# Nanobody design review: a Rhizobiaceae plasmid stabilization system protein

The target was a plasmid stabilization system protein from Rhizobiaceae.

Target sequence: MSVRFTALSSRQIDKALSYIRERSPSGAESVSQRISEAIDLLGHQPRAGRKTTKPSTRRLTLAPYPYVMLYRVTGDNVVVTRFLHSARKSA

Starting nanobody, numbered sequentially along the chain: QLQLVESGGGLVQAGGSMRLSCAASGTLSPGYSGWHRQAPGKQRELVAKIFFGEPFYDDSVKGRFTISRDNTKNTVYLQMNSLKVEDTAVYYCAAKDLNLGNKRYWGQGTQVTVSS

Computed backbone of the complex, before any changes:
């Protein structure tokens, strides 16, 4: 399936990776690789994420990192709408 | 289908500079643009990438190479400074279109030869 990103989710990824890179360039590389793996997973298994209370919205955790992707499955497309830091939300 | 065409390769002396260009036939995803290289007898390896606006570099090229892109021209660049003989390889452009699934498009490659 096609995996696309909203302008917002793209900026959230950029911001997260920039923040990590300033503190740990190797950490930013590891997280970027994990995001790539998540994109590939969603392209093959669009229902891999958990359902949320919001209609059509699913949540994929990027274990072992404290990040989540929120996305929708619409026809033949996966659209990632948010990229969030899960530890902040949980705390 | 996204087509990628590299240019700018050739022969350069150690310590010199060279700029590679990669022209895309369509709109590039912000999610991935990159340069890989393959030296004789070695596996293709990542040199540099832009991933959602952030540049990443292999340790062997940090401080010497700079990746950039011009979205108005759908073109990805690799500026290579302080070149070493070890940088001799075929350089390949890689990118994704707006579909960030599992498909990555590759150019044909351009030879870079660094002489001592």
């Amino acid at each position: 399936m096609s995996v696309r990103f909203t302008a917002l989710s793209s900026r959230q990824i950029d911001k997260a990776l920039s923040y990590i890179r300033e503190r740990s360039p190797s950490g930013a590389e590891s997280v970027s690789q994990r995001i790539s793996e998540a994109i590939d997973l969603l392209g093959h298994q669009p229902r891999a994420g958990r359902k949320t209370t919001k209609p059509s919205t699913r949540r994929l955790t990027l274990a072992p990192y404290p990040y989540v992707m929120l996305y929708r499955v619409t026809g033949d497309n996966v659209v990632v709408t948010r990229f969030l830091h899960s530890a902040r939300k949980s705390a | 289908q996204l087509q990628l065409v590299e240019s700018g390769g050739g022969l350069v002396q150690a310590g010199g500079s060279m700029r590679l260009s990669c022209a895309a036939s369509g709109t590039l995803s912000p999610g991935y643009s990159g340069w890989h290289r393959q030296a004789p007898g070695k596996q293709r390896e990542l040199v540099a990438k832009i991933f959602f606006g952030e540049p990443f570099y292999d340790d062997s090229v940090k401080g010497r190479f700079t990746i950039s892109r011009d979205n108005t021209k759908n073109t990805v660049y690799l500026q290579m400074n302080s070149l070493k003989v070890e940088d001799t390889a075929v350089y390949y452009c890689a990118a994704k279109d707006l579909n960030l699934g599992n498909k990555r498009y590759w150019g044909q490659g351009t030879q870079v030869t660094v002489s001592s």

All structures and mutation effects described here came from computation, and none was measured experimentally.

## The CDR2 aromatics and the CDR3 strand contact

Round 1 introduced F52I, N99P and G101Q into the starting nanobody and was predicted to be severely damaging. In the parent, F52 lay against target F5, S10, I13 and I39, N99 hydrogen-bonded to target S2 and the V3 backbone, and G101 grazed the surface. The variant could not be placed reliably. Losing the ring, stiffening CDR3 or crowding the glycine site might each have contributed.

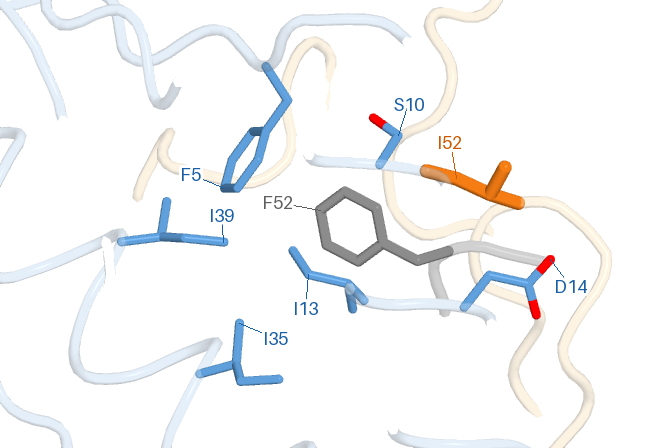
F52I overlaid on the parent's pose near target F5, S10, I13 and I39, with the old side chain gray, the new one orange and target residues blue. In every panel, a dashed line is a polar contact in that particular model; the text counts only contacts that most of the models share.

Round 2 combined K49R, F52W and G101H, and predicted binding was far weaker. The parent's K49 formed a salt bridge with target E29 and a hydrogen bond to target S32. Every replacement added bulk, so crowding was plausible, but there was no trustworthy model of the complex to confirm it.

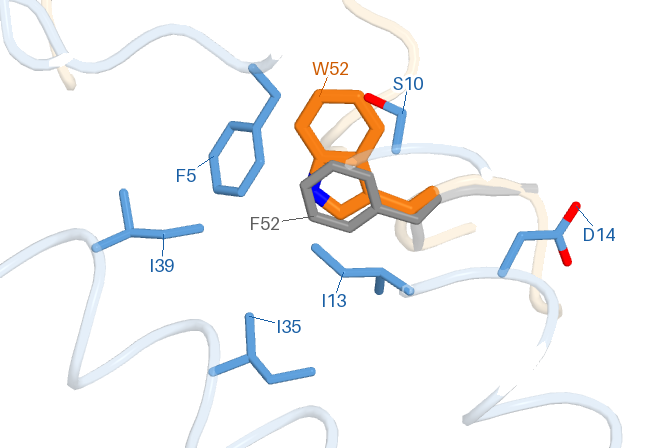
F52W overlaid on the parent's pose beside target F5, S10, I13 and I39.

In round 3, N99L alone was expected to hurt greatly. A leucine side chain cannot make the hydrogen bonds that asparagine offered to target S2 and the V3 backbone. No dependable binding mode emerged, suggesting that this target strand preferred a polar partner at binder position 99.

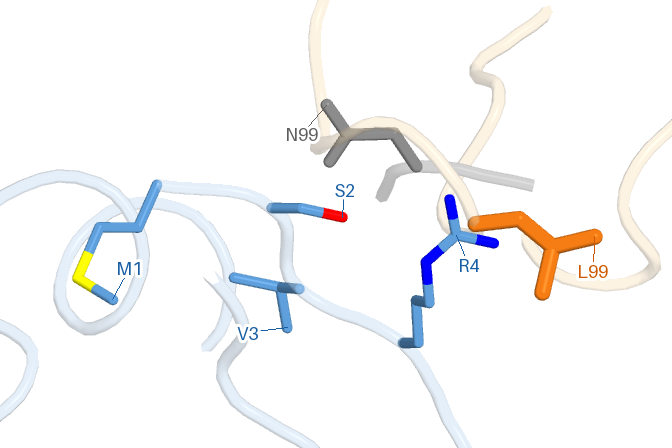
N99L overlaid on the parent's pose near target S2, V3 and R4.

Round 4 paired P55L with N99D and was also predicted to be highly damaging, leaving the starting design as parent. Binder P55 had only brushed target R21. Aspartate kept the shape of N99 but lacked its hydrogen-bond donor, a possible cost beside the target V3 backbone. With the variant's placement uncertain, neither mutation could be singled out.

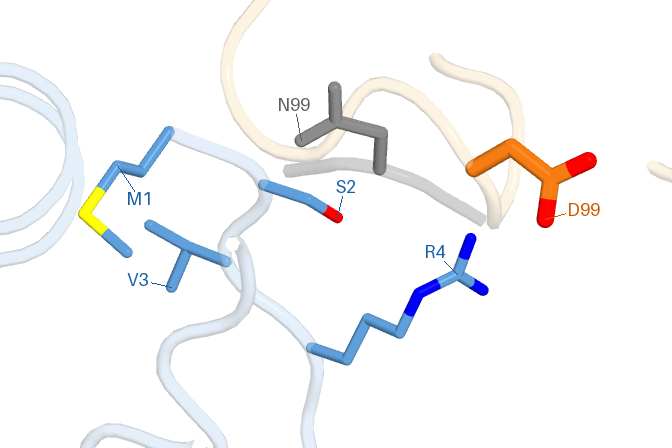
N99D overlaid on the parent's pose near target S2, V3 and R4.

## CDR1 and the target's acidic helix residues

Round 5 brought in G31Y, G53R and P55L, which together were predicted to be advantageous and became the new parent. Y31 packed against target F5, where glycine had made no lasting contact. R53 turned a glancing approach to target D14 into packing, a backbone hydrogen bond and a salt bridge, while L55 still only skimmed target R21. The added aromatic surface and complementary charge may have outweighed losses elsewhere, including the backbone hydrogen bond between binder L100 and target V3.

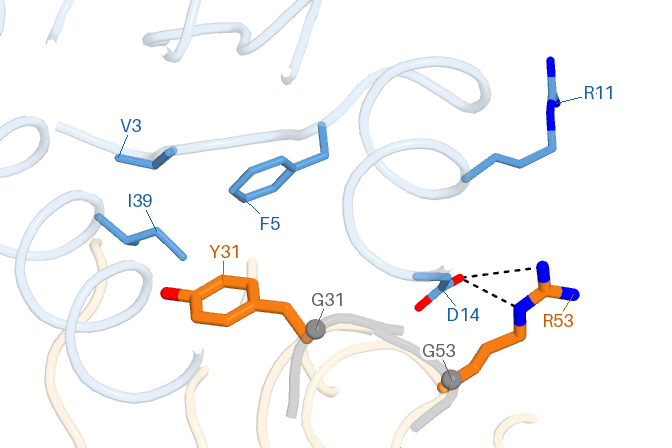
G31Y and G53R with target F5, R11, D14 and I39.

Predicted binding fell sharply with F51D and N102R in round 6. The parent's F51 rested on target L17, S32, I35 and S36, and its N102 packed against target I39 and hydrogen-bonded to that residue's backbone. Burying a carboxylate beside leucine and isoleucine would probably be costly, although the variant gave no reliable structure to inspect.

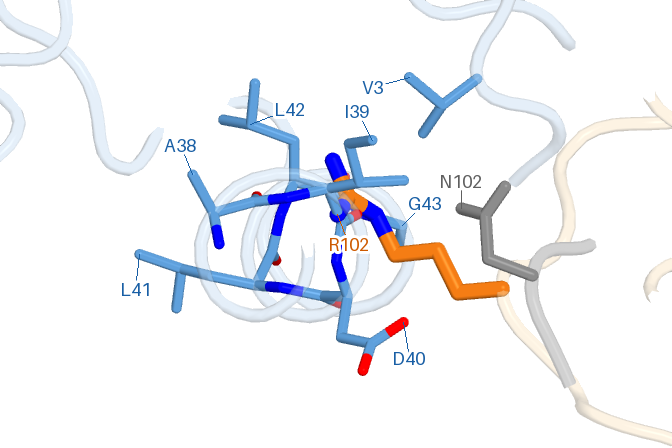
N102R overlaid on the parent's pose near target V3, I39 and D40.

Round 7, with K96N and N102M, was expected to hurt badly. The mutations removed the charge that paired binder K96 with target D40 and the amide that bonded to the target I39 backbone. Either loss could explain why the nanobody found no convincing position.

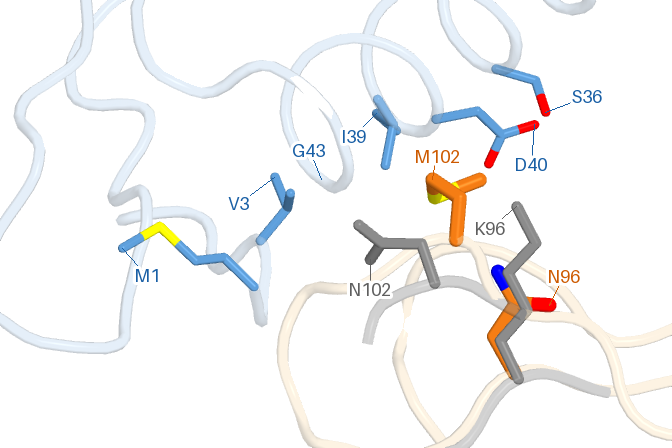
N102M and K96N overlaid on the parent's pose near target S36, I39 and D40.

Round 8 made the single mutation Y32E, which gave stronger predicted binding and was carried forward. Tyrosine had no consistent partner, whereas glutamate hydrogen-bonded to target S36. Binder K96 also gained a bond to that serine, though binder R53 lost its salt bridge with target D14. A smaller hydrogen-bond acceptor apparently suited the serine hydroxyl in this pose.

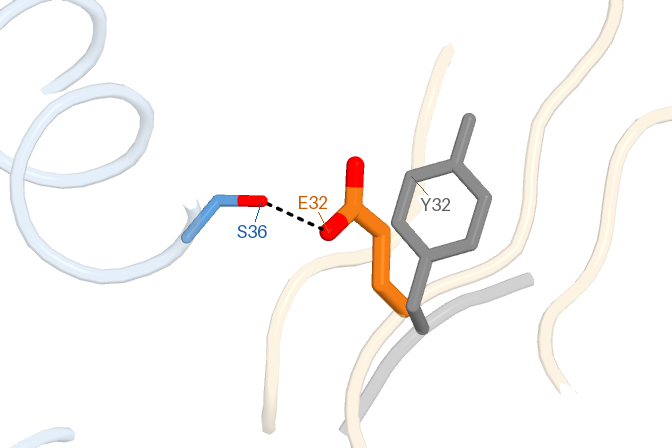
Y32E beside target S36.

## The helical face and the patch around target F5

Round 9 combined Y31W, E54N and F56R and was predicted to be strongly damaging. W31 packed against target V3, F5 and I39 but lacked tyrosine's hydrogen bond to the F5 backbone. N54 reduced the salt bridge with target R21 to a hydrogen bond. Binder F56 had covered target A28, E29 and S32, whereas R56 touched only E29 and formed no salt bridge despite its opposite charge.

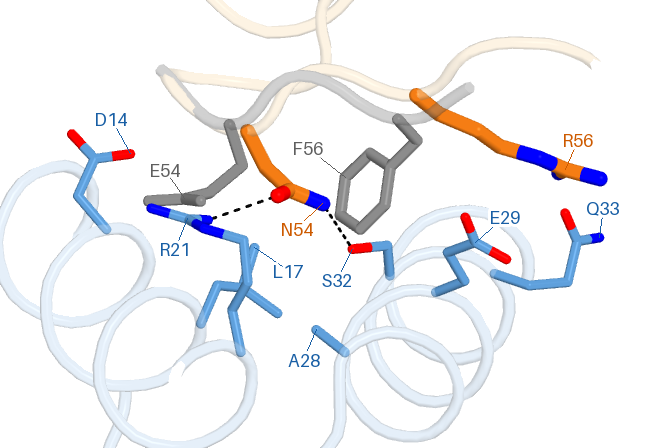
E54N and F56R with target L17, R21, A28, E29 and S32.

With F56D alone in round 10, predicted binding was much weaker. The mutation removed the ring lying across target A28, E29 and S32, and no credible complex resulted. Lost packing was a likely cause, perhaps compounded by repulsion from target E29.

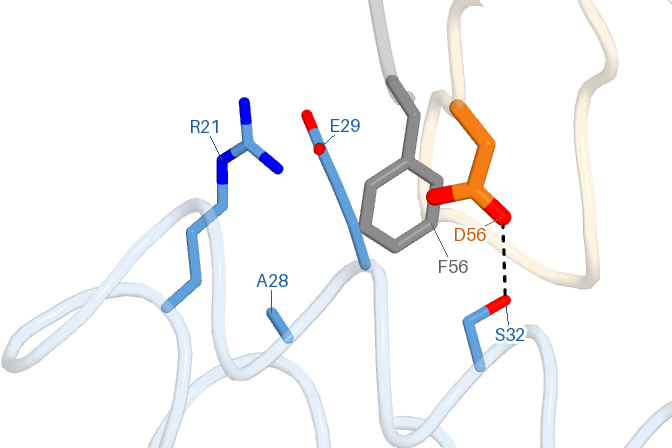
F56D with target R21, A28, E29 and S32.

Round 11 introduced Y31V, E32N and F51V, a set expected to hurt severely. In the parent, Y31 engaged target R4 and F5, E32 bonded to target S36, and F51 spanned target L17 and I35. Valine is hydrophobic but may have been too short to replace either ring. The variant's pose was too uncertain to tell.

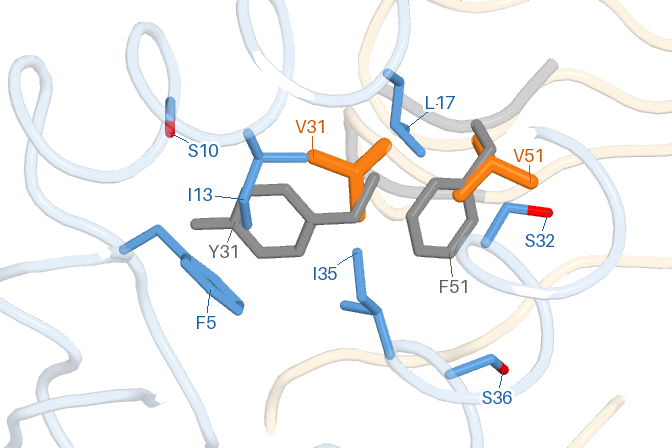
F51V and Y31V overlaid on the parent's pose near target F5, L17, S32 and I35.

E54L, F56N and N102L followed in round 12, and predicted binding again weakened greatly. L54 packed against target R21 and A28 without the former salt bridge, N56 exchanged ring packing for a hydrogen bond to target E29, and position 102 moved from target V3 and I39 to D40 and H44. Binder Y31 and K49 also lost hydrogen bonds. The result fitted a need for broad packing at binder position 56 without isolating it.

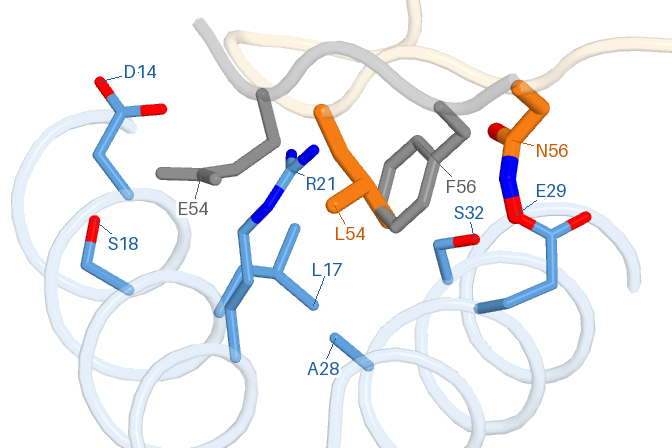
E54L and F56N with target L17, R21, A28 and E29.

Round 13 paired Y31D with F52R and was predicted to be very damaging. D31 lost steady contact with the target. R52 gained a salt bridge with target D14 and a hydrogen bond to target S10, but left target F5 and I39. The new polar contacts apparently could not make up for stripping both rings from this hydrophobic patch.

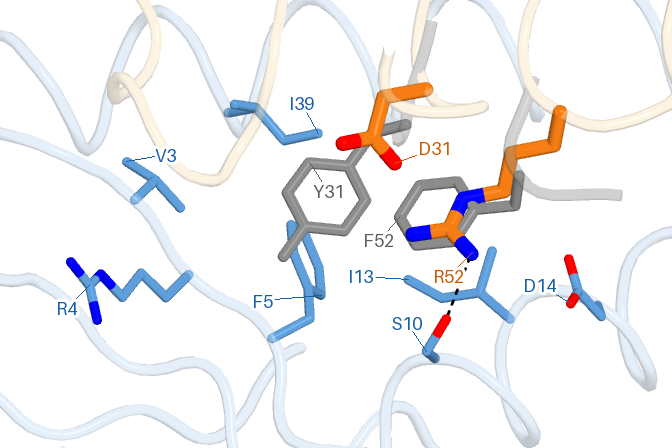
F52R and Y31D with target F5, S10, I13, D14 and I39.

## CDR2 along target L17 and R21, and the CDR1 flank

In round 14, E32Y, E54T and N99D were predicted to be tolerated, with no clear gain, and the parent was kept. Y32 gave up the bond to target S36, and T54 retained packing on target L17 without the R21 salt bridge. D99 converted a hydrogen bond with target R4 into a salt bridge. Gains and losses may have cancelled, and aspartate at binder position 99 was evidently acceptable in this setting.

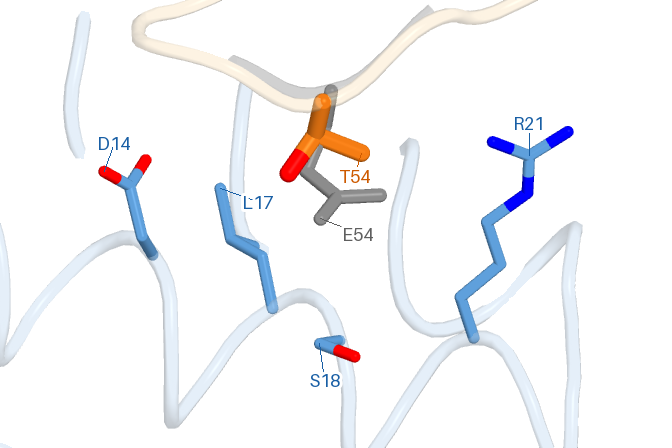
E54T with target D14, L17, S18 and R21.

Round 15 combined L28Y with E54T, and predicted binding was far stronger, making this the new parent. T54 packed against target L17 and R21, replacing glutamate's salt bridge. The pose shifted: binder Y31 moved from target R4 and F5 to S36 and I39, while binder L98 settled onto target F5. Neither leucine nor tyrosine at position 28 held a steady contact, so the contacts did not fully explain the gain, and neither mutation could take sole credit.

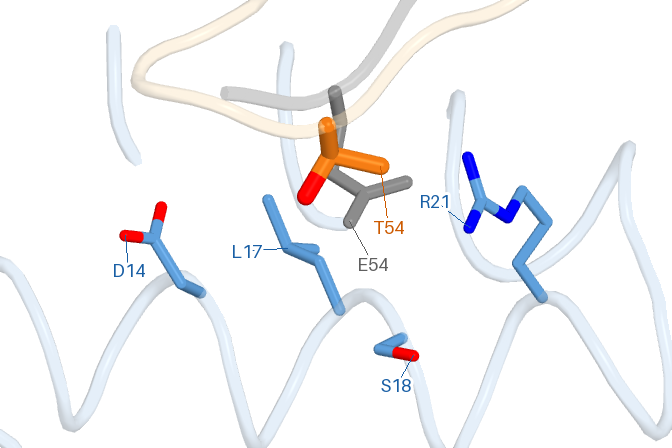
E54T beside target D14, L17, S18 and R21.

Y31D and T54S, in round 16, were expected to hurt substantially. D31 only grazed target I39, where tyrosine had packed against both it and S36. S54 hydrogen-bonded to target R21 but lost threonine's packing, and binder K49 lost its salt bridge with target E29. Both mutations removed nonpolar surface, which may have loosened the fit.

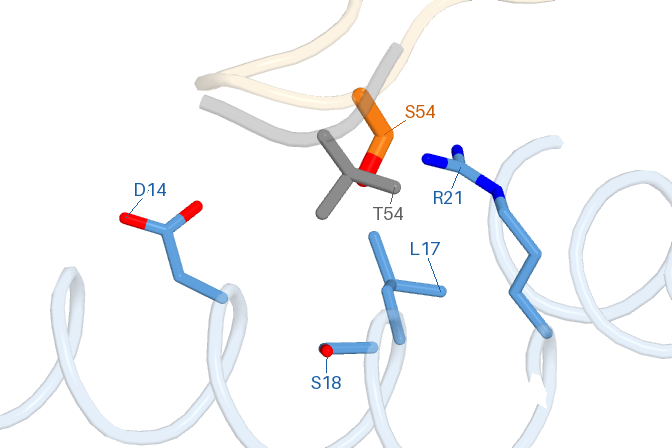
T54S with target D14, L17, S18 and R21.

Round 17 tested P30I, which left predicted binding essentially unchanged and was not adopted. Neither side chain made lasting contact with the target, consistent with a peripheral position. Binder N99 gained packing on target S2 and a bond to the V3 backbone, without evident benefit.

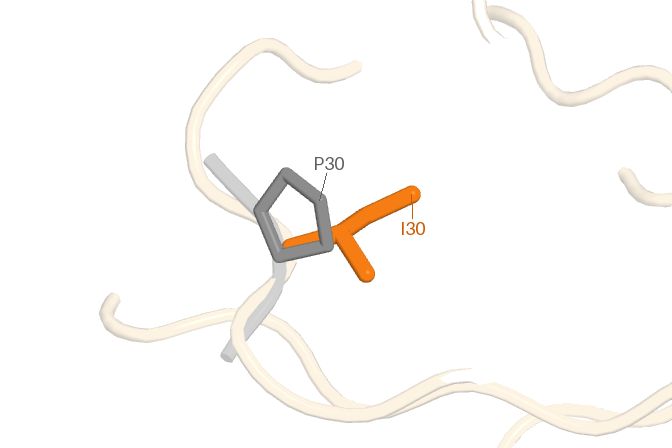
P30I, with no target residue close enough to be drawn.

In round 18, F51I alone was predicted to be highly damaging. Phenylalanine had reached target L17, S32 and I35, but isoleucine kept only S32. Binder K49 and N102 lost contacts as well. Hydrophobicity alone seemed insufficient, and the site probably needed the ring's reach and shape.

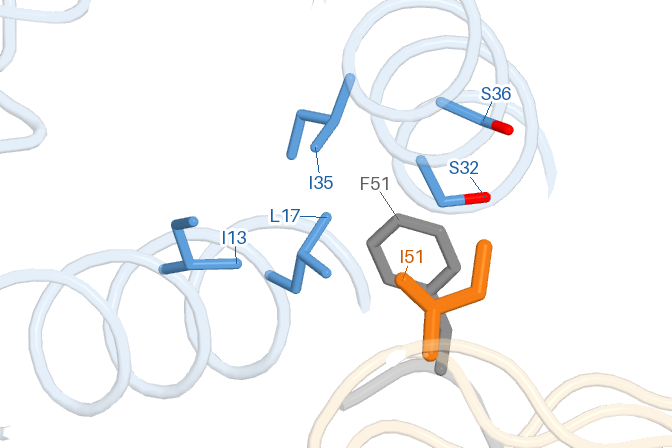
F51I with target I13, L17, S32, I35 and S36.

Round 19 combined Y31G, E32Y and L55T, and predicted binding was far weaker. G31 lost the packing against target S36 and I39. Position 32 had no steady contact before or after, and T55 preserved the backbone hydrogen bond to target R21. Removal of the Y31 ring was therefore the likeliest cause, although it was not isolated and CDR3 contacts also changed.

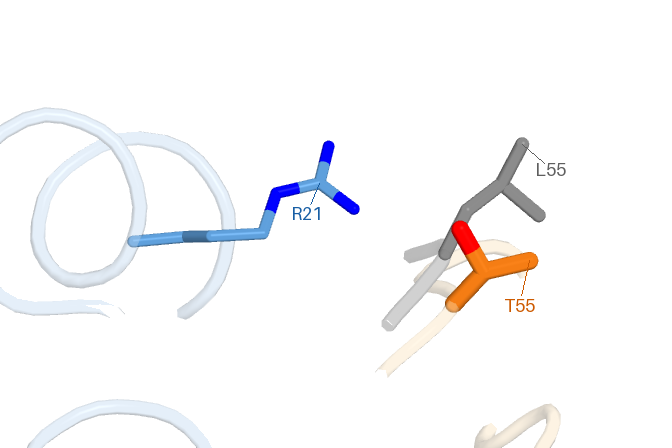
L55T beside target R21.

## The whole interface

The best design came from round 15 and carried L28Y, G31Y, Y32E, G53R, E54T and P55L. Its interface was modelled with confidence, and its predicted binding was far stronger than that of the starting nanobody.

Final sequence: QLQLVESGGGLVQAGGSMRLSCAASGTYSPYESGWHRQAPGKQRELVAKIFFRTLFYDDSVKGRFTISRDNTKNTVYLQMNSLKVEDTAVYYCAAKDLNLGNKRYWGQGTQVTVSS

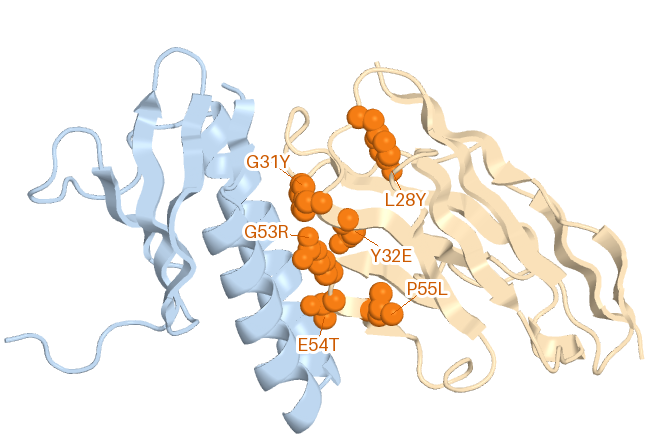
The final complex, with the target pale blue, the binder pale orange and side chains that differ from the start as orange spheres.

The predictions favored a binder with an aromatic core: F51 against target L17, S32 and I35, F52 against target F5, S10 and I13, F56 across target A28 and E29, and Y31 on target S36 and I39. Single mutations supported F51 and F56, while the case for F52 and Y31 rested on combinations. Binder L98 added nonpolar cover over target F5 and I39.

Around that core, the favored binder paired K49 with target E29 and S32, laid R53 against target D14, and fitted a compact T54 against target L17 and R21. Binder positions 53 and 55 contributed backbone hydrogen bonds, and the polar N99 and N102 met target S2 and D40, respectively. Binder E32 was predicted to help when introduced, though like Y28 it had no steady contact in the final pose.

The predictions argued against shrinking the core rings or replacing them with charged residues, even where a new salt bridge formed, and against leucine at binder position 99.